User: The target is a DUF2845 domain-containing protein from Pseudomonadota.

Target sequence: MPILFCVAIVSVAHAQGRSLPAGALREGTLANEKLIRDAKIGVAAKVAVLGCSKPETLQPFVLAAPTGKIGSRHWKEQWVIGGCGKTYPITIDFMEDGQNAAIWTIRDR

Starting minibinder: QYGFKLSKRERKIYNRFMREAEKRGLLEKASLEEAAKLFLEVVEKEGFSEEEKFKIFFAILKAIEKRRKQ

Modelled complex:
Amino acid sequence: MPILFCVAIVSVAHAQGRSLPAGALREGTLANEKLIRDAKIGVAAKVAVLGCSKPETLQPFVLAAPTGKIGSRHWKEQWVIGGCGKTYPITIDFMEDGQNAAIWTIRDR
Amino acid sequence: QYGFKLSKRERKIYNRFMREAEKRGLLEKASLEEAAKLFLEVVEKEGFSEEEKFKIFFAILKAIEKRRKQ
């Protein structure tokens, strides 16, 4: 049963062989599967507002490693969204909520 | 989530989207592409900022997700 509103963005794991964006520490995401699904909704909304209704690829990068105590750590990623002949770098702040989940916030930079 | 509090002007657009989406059958099985295309159509020439558009469309997507979980 699909839990998520059918997001067209393909699996995060399809990132391949690209150079790191400026400021990135490494390719990949520290978010778990549920957090990825939840944040994709916000990213889809952001990319649509920027003019692309058909995001097709997602490449995640870690910009800042987690800091803070376990259960309340926070970190920053950049999700590079490919679609509509362009790329859309979306910066996301993540913070653990103390309940084995996390809060995400899209930043303008 | 902060994106749920819409101004009166924003809520009118939200409601217009939801009415049109229901008419087209999009609330049950829409792809993101279909929902996004309709949203961009509905907000065209309305003069909202990027932040306002994001807030409205995020609220729309969350509402659709919630309906499908019921």

Advisor: All structures and outcomes here are computed, so experiments might show something different.

User: Does Glu33→Gln/Phe58→Trp make this design a weaker binder?

Advisor: Yes, it is predicted to be far weaker. Binder Glu33 originally rests against target Ser53 and Lys54, and binder Phe58 against target Ile41, Gly42 and Trp104. The variant cannot be placed reliably. Tryptophan may be too bulky there, but either substitution could be responsible.

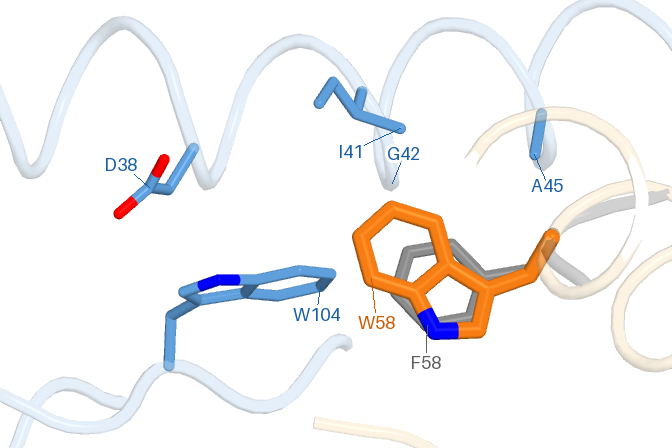
Phe58→Trp overlaid on the earlier pose near target Ile41 and Trp104, with the old side chain gray, the new one orange and target residues blue. Each close-up shows one of several predicted models, with close polar atoms joined by dashes; the text counts only contacts that most of the models share.

User: Is binding worse or better with Leu61→Val/Glu65→Ile?

Advisor: Far worse, as modelled. In the binder's third helix, Leu61 meets target Phe5, Ile41 and Ala45, while Glu65 lies near the similarly charged target Asp38. The new contacts are uncertain, but two beta-branched residues may strain the helix, outweighing any relief from repulsion.

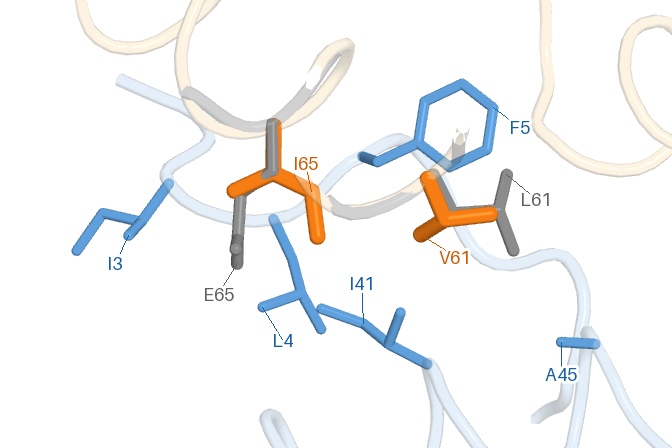
Leu61→Val/Glu65→Ile overlaid on the earlier pose, near target Phe5, Ile41 and Ala45.

User: Is Lys53→Leu/Arg67→Leu bad news for binding?

Advisor: Yes, the prediction is very bad news. Binder Lys53 leans on target Val49, and binder Arg67 has no lasting partner. Leucine would seem compatible with valine, yet no dependable complex emerges, and the contacts do not explain why.

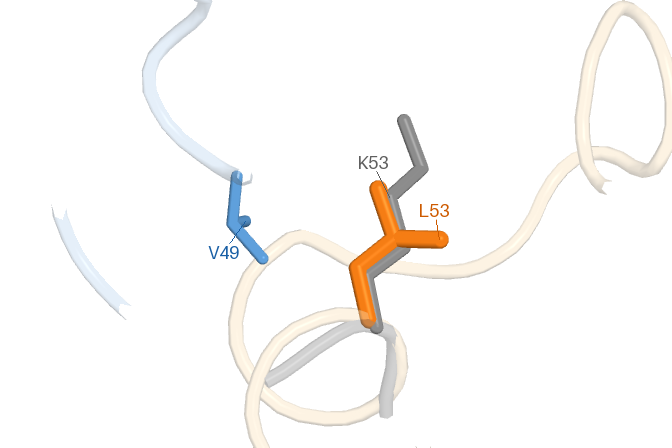
Lys53→Leu overlaid on the earlier pose, beside target Val49.

User: Would you expect Phe58→Gln/Ile64→Phe/Glu65→Met to loosen the binder's hold?

Advisor: Yes, the predicted hold loosens greatly, leaving the binder's position uncertain. Glutamine puts a polar group where binder Phe58 covers target Ile41 and Trp104, and a ring replacing binder Ile64 might crowd target Phe5. Losing the acid near target Asp38 does not compensate.

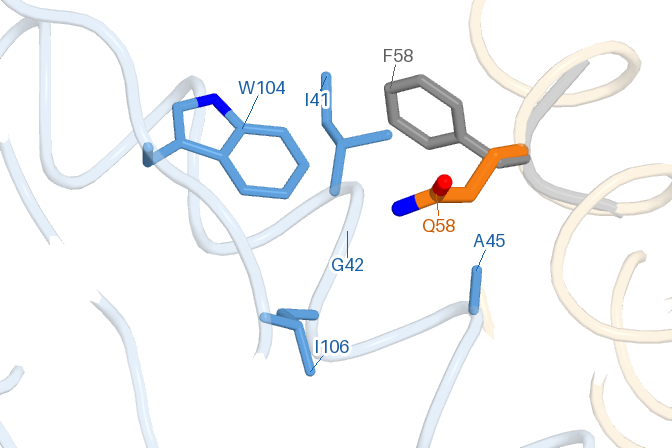
Phe58→Gln overlaid on the earlier pose, near target Ile41, Gly42 and Trp104.

User: Does Phe54→Arg/Ile64→Lys weaken binding?

Advisor: Yes, computed binding is much weaker, with no clear docking arrangement. Binder Phe54 lies across target Gly42, Ala45, Lys46 and Ile106, and binder Ile64 meets target Phe5. Positive charges probably suit these largely nonpolar surfaces poorly, especially beside a lysine.

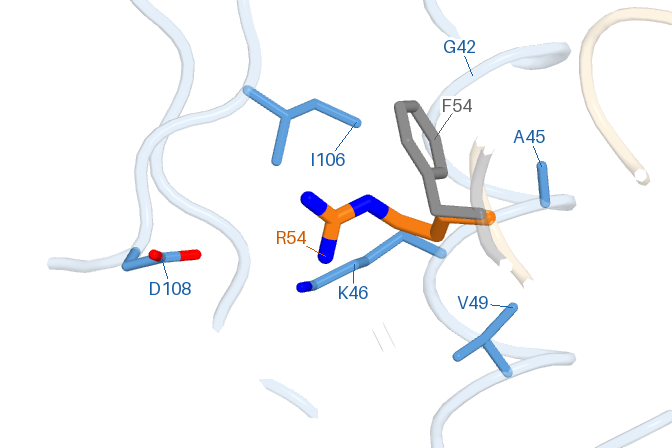
Phe54→Arg overlaid on the earlier pose, near target Ala45, Lys46 and Ile106.

User: Is binding worse or better with Ala30→Ser/Glu65→Ala?

Advisor: Much worse in the prediction. Ala30, in a binder loop, only grazes target Phe5, and replacing binder Glu65 removes a like charge near target Asp38. The variant has no trustworthy placement, and these contacts leave the loss unexplained.

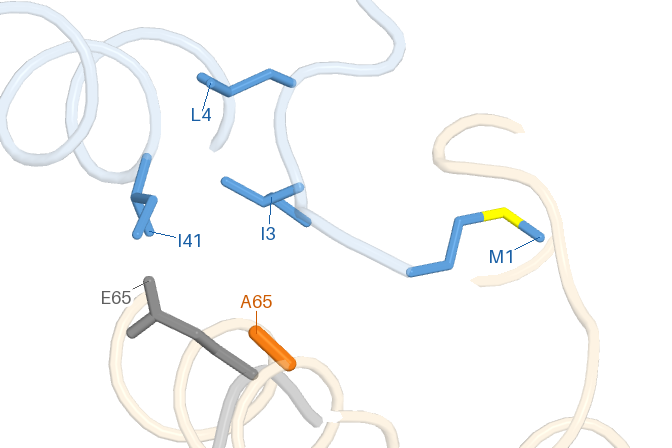
Glu65→Ala with target Met1, Ile3, Leu4 and Ile41.

User: Is Glu33→Asp/Ala35→Thr bad news for the binder?

Advisor: Yes, very bad news for predicted binding. In the binder's second helix, Glu33 touches target Ser53 and Lys54, and Ala35 touches target Phe5. No new contacts can be assigned, though both replacements favor helices less and might unsettle this segment.

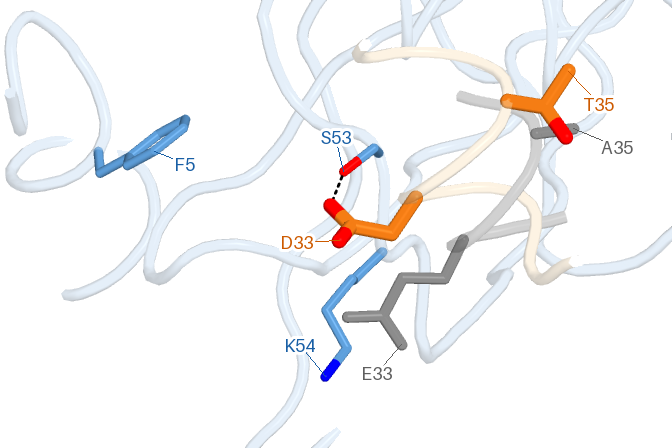
Glu33→Asp/Ala35→Thr with target Phe5, Ser53 and Lys54.

User: Would you expect Lys53→Arg/Phe54→Tyr to loosen the hold?

Advisor: Yes, the modelled hold loosens sharply. Binder Lys53 and Phe54 sit along the target helix spanning Gly42 to Val49. The substitutions preserve charge and aromaticity, yet give no convincing complex, so this patch may accept larger polar ends poorly.

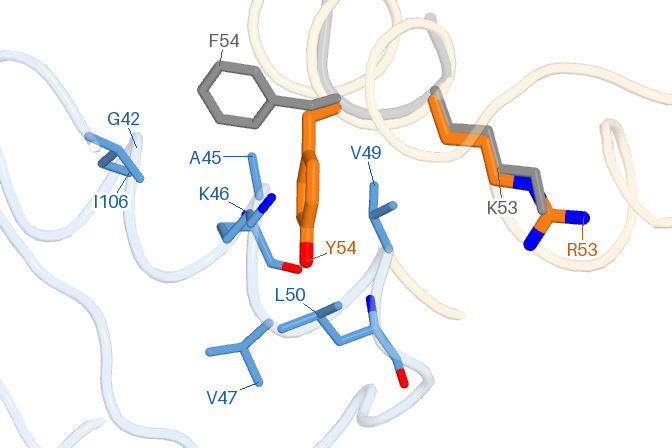
Lys53→Arg/Phe54→Tyr overlaid on the earlier pose, near target Lys46, Val49 and Ile106.

User: Does Ala36→Asn/Phe54→Met make it a weaker binder?

Advisor: Yes, far weaker by prediction. Binder Asn36 reaches target Ala48 as well as Ser53, while binder Met54 loses target Gly42. The binder shifts: its Lys62 gains a salt bridge to target Asp38, but its Leu32, Glu33 and Leu61 lose target Ala44, Lys54 and Phe5, respectively. The lost packing may outweigh the gains.

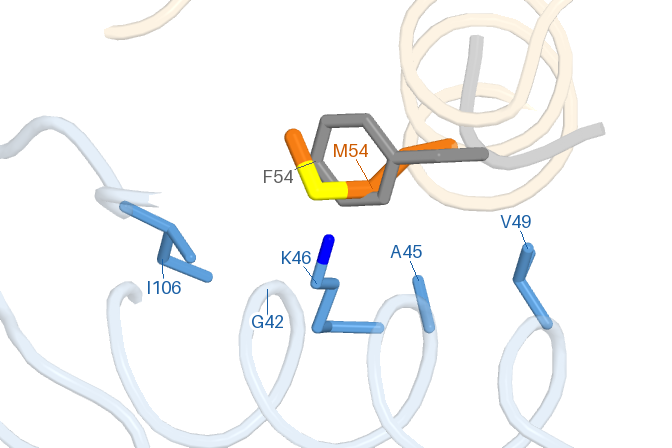
Phe54→Met with target Gly42, Ala45, Lys46 and Ile106.

User: Is binding worse or better with Lys37→His/Leu61→Tyr/Lys62→Gln?

Advisor: It is predicted to be far worse. Binder Lys37 and Lys62 only brush target Ser53 and Ile41, whereas binder Leu61 nestles against target Phe5, Ile41 and Ala45. Tyrosine's bulk is a plausible cause, but the variant's geometry is unresolved.

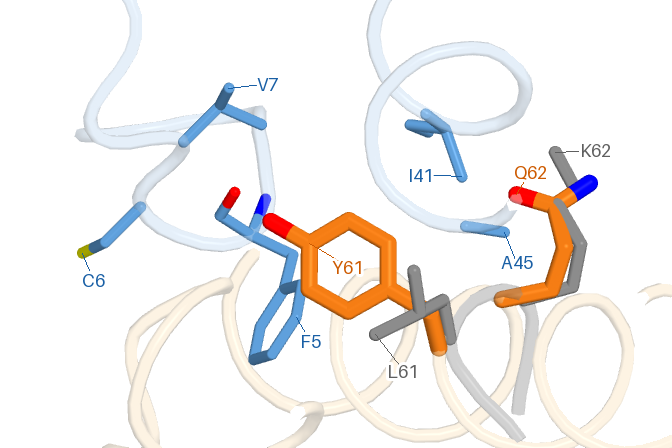
Leu61→Tyr/Lys62→Gln overlaid on the earlier pose, near target Phe5, Ile41 and Ala45.

User: Is Lys53→Gln/Glu65→Asp bad news for binding?

Advisor: Yes, very bad news as computed, with no reliable bound arrangement. Glutamine offers less hydrocarbon than binder Lys53 to target Val49, and aspartate keeps the charge that lies near target Asp38 while supporting a helix less well. Either could matter.

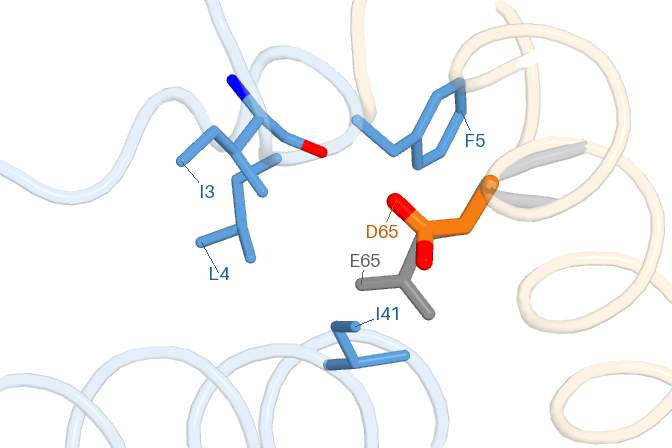
Glu65→Asp overlaid on the earlier pose, near target Ile3, Phe5 and Ile41.

User: Would you expect Phe54→Tyr/Ile64→Val to loosen the hold?

Advisor: Yes, it is expected to loosen. Binder Tyr54 keeps the phenylalanine's partners, but the shorter Val64 loses target Phe5, and binder Glu51 comes near target Asp108. Lost packing, repulsion between the acids or the added hydroxyl could each contribute.

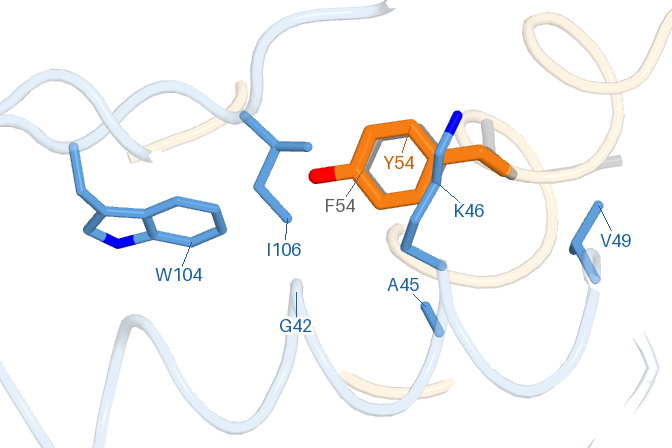
Phe54→Tyr with target Gly42, Ala45, Lys46 and Ile106.

User: Does Tyr2→Gln/Ala35→Val make it a weaker binder?

Advisor: No, a stronger one in the prediction. Binder Tyr2 has no stable partner, whereas Gln2 lies against target Ile103 and Trp104 and hydrogen-bonds to the latter's backbone. Binder positions 35, 61 and 64 all lose target Phe5, so the new attachment to the target strand seems the likelier benefit. This becomes the running best.

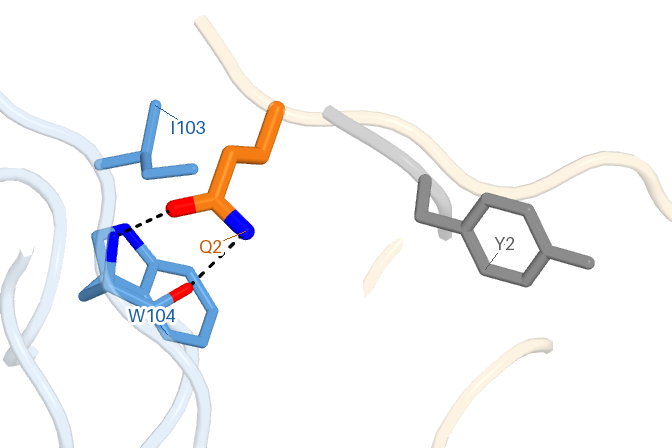
Tyr2→Gln near target Ile103 and Trp104, with the old binder overlaid on the new pose.

User: On that running best, is binding worse or better with Gly3→Asn/Ala30→Gly/Ala36→Phe?

Advisor: Better, as modelled. Binder Ala36 reaches only target Ser53, while Phe36 also covers target Ala48 and Val49. Binder Leu32 and Leu61 change partners, and its Glu65 is no longer near target Asp38. Loop positions 3 and 30 of the binder make no lasting contact, which suggests the ring's nonpolar coverage drives the gain. All three substitutions carry forward.

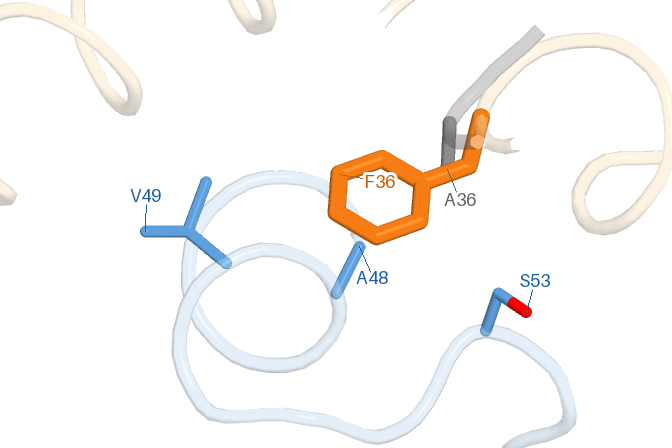
Ala36→Phe with target Ala48, Val49 and Ser53.

User: Is Ser31→Ala/Phe58→Thr bad news for binding?

Advisor: Neither good nor bad: predicted binding is about the same. Binder position 31 has no steady partner either way, and Thr58 keeps target Trp104 while giving up target Ile41 and Gly42. An aromatic ring appears dispensable here. The running best stays as it is.

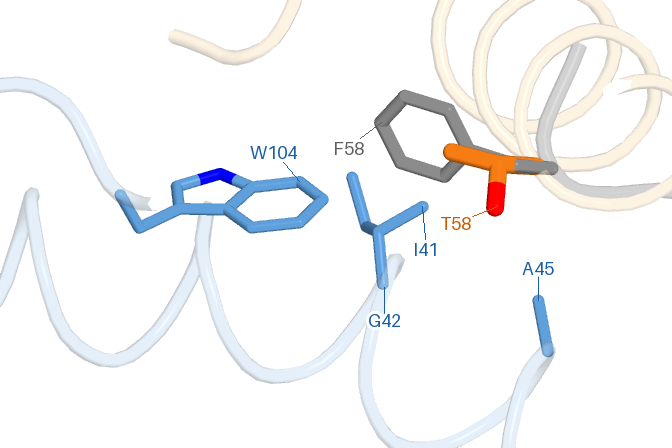
Phe58→Thr with target Ile41, Gly42 and Trp104.

User: Would you expect Leu32→Gln/Phe57→Ala/Arg68→Lys to loosen the hold?

Advisor: Yes, the computed hold loosens greatly. Binder Gln32 keeps target Pro55 but loses Ser53, and binder Ala57 keeps target Ala45 but loses Ala48. Binder position 68 still only skims the target. Other contacts rearrange, with binder Phe36 trading target Val49 for Ala44. Removing two large nonpolar side chains probably hollows out the interface.

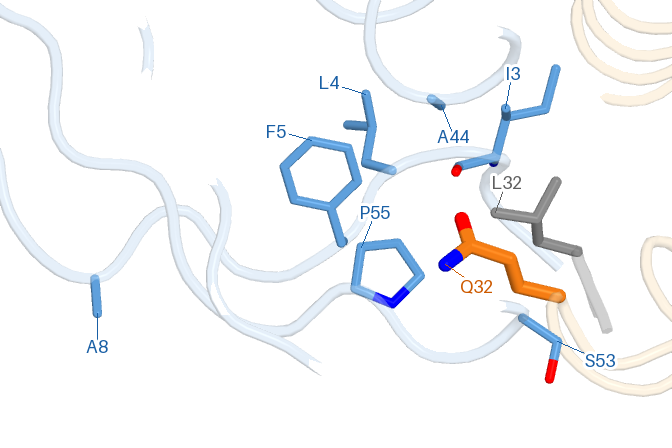
Leu32→Gln with target Ile3, Ser53 and Pro55.

User: Does Gln1→Asn/Phe58→Leu weaken binding?

Advisor: No, it is predicted to strengthen it. Binder Gln1 pairs backbone to backbone with target Trp104, and Asn1 also hydrogen-bonds to that residue. Binder Leu58 retains target Ile41 and Trp104 and exchanges Gly42 for Ala45, while binder Leu32 gains target Ile3. Leucine may fit better between the target's helix and strand, though this round cannot separate the substitutions. Both join the running best.

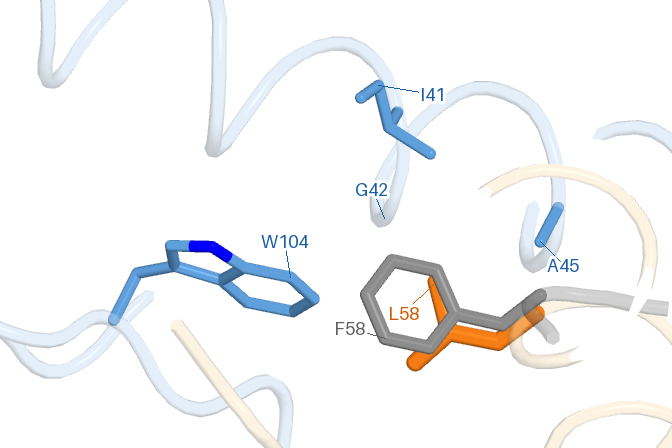
Phe58→Leu with target Ile41, Ala45 and Trp104.

User: Is binding worse or better with Asn1→Gln/Phe36→Ala?

Advisor: Far worse, by prediction. Binder position 1 loses its hydrogen bond to target Trp104, and Ala36 lets go of target Ala48 and Val49, keeping only Ser53. This supports a role for the ring, although the lost bond may matter too.

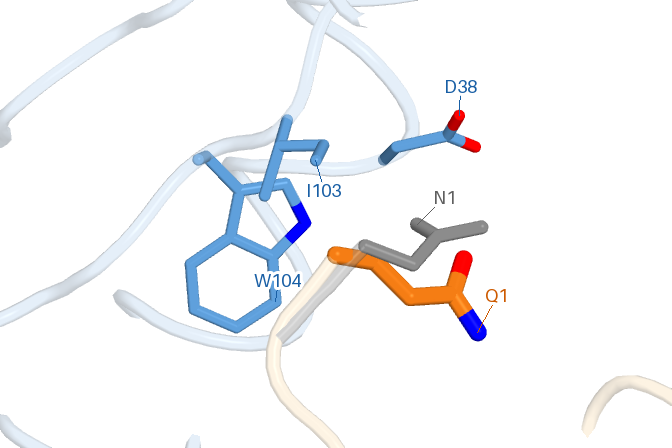
Asn1→Gln with target Asp38, Ile103 and Trp104.

User: Is Asn1→Phe/Phe57→Ile/Leu61→Tyr bad news for binding?

Advisor: Yes, the prediction is very bad news. Binder Phe1 lacks the hydrogen bond to target Trp104, and Ile57 no longer reaches target Ala48. Binder Tyr61 still meets target Ala44 and Ala45, but binder Leu32 loses target Ile3, Ser53 and Pro55. The altered third helix may be lifting the second away.

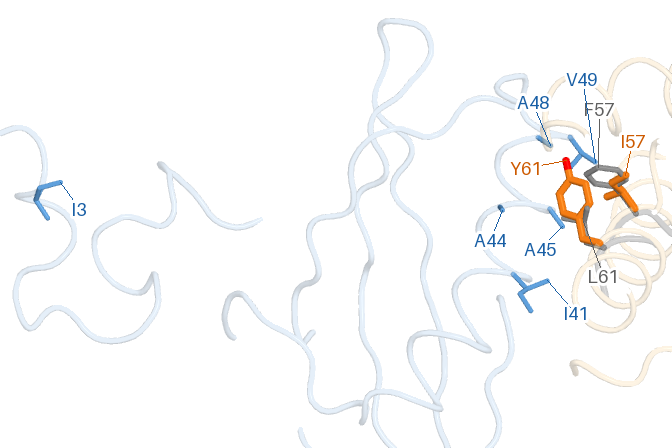
Phe57→Ile/Leu61→Tyr with target Ala44, Ala45 and Ala48.

User: Which design is best overall?

Advisor: The one carrying Gln1→Asn/Tyr2→Gln/Gly3→Asn/Ala30→Gly/Ala35→Val/Ala36→Phe/Phe58→Leu. It is predicted to bind far better than the start, with a confidently modelled interface.

Final sequence: NQNFKLSKRERKIYNRFMREAEKRGLLEKGSLEEVFKLFLEVVEKEGFSEEEKFKIFLAILKAIEKRRKQ

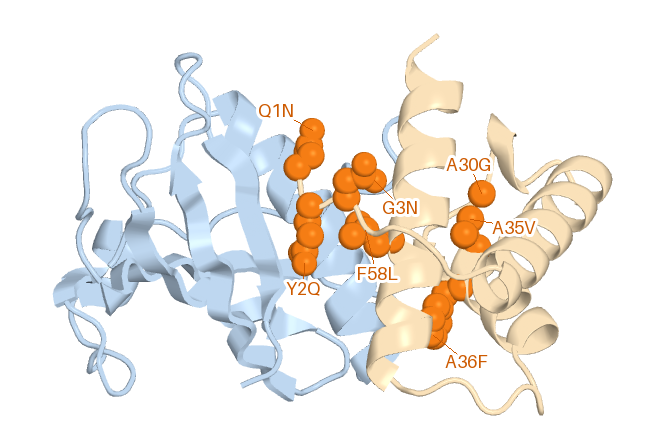
The final complex, with the target pale blue, the binder pale orange and side chains that differ from the start as orange spheres.

User: What does this target want from a binder?

Advisor: The predictions favor nonpolar coverage of the target helix from Ile41 to Val49. The binder supplies it with phenylalanines at 36, 54 and 57, leucines at 58 and 61, and the long side chain of Lys53, while its Leu32 meets target Ile3, Ser53 and Pro55. They also favor amide residues at binder positions 1 and 2, which hydrogen-bond to the target strand at Trp104 and Ile106.

They disfavor designs that shrink binder positions 36 or 57, make 32 polar, replace Lys53 or Phe54, or put tryptophan at 58 or tyrosine or valine at 61. Removing the charge of binder Glu65 rescues none of the variants that include that change. Since every round combines substitutions, these preferences for single positions remain inferences.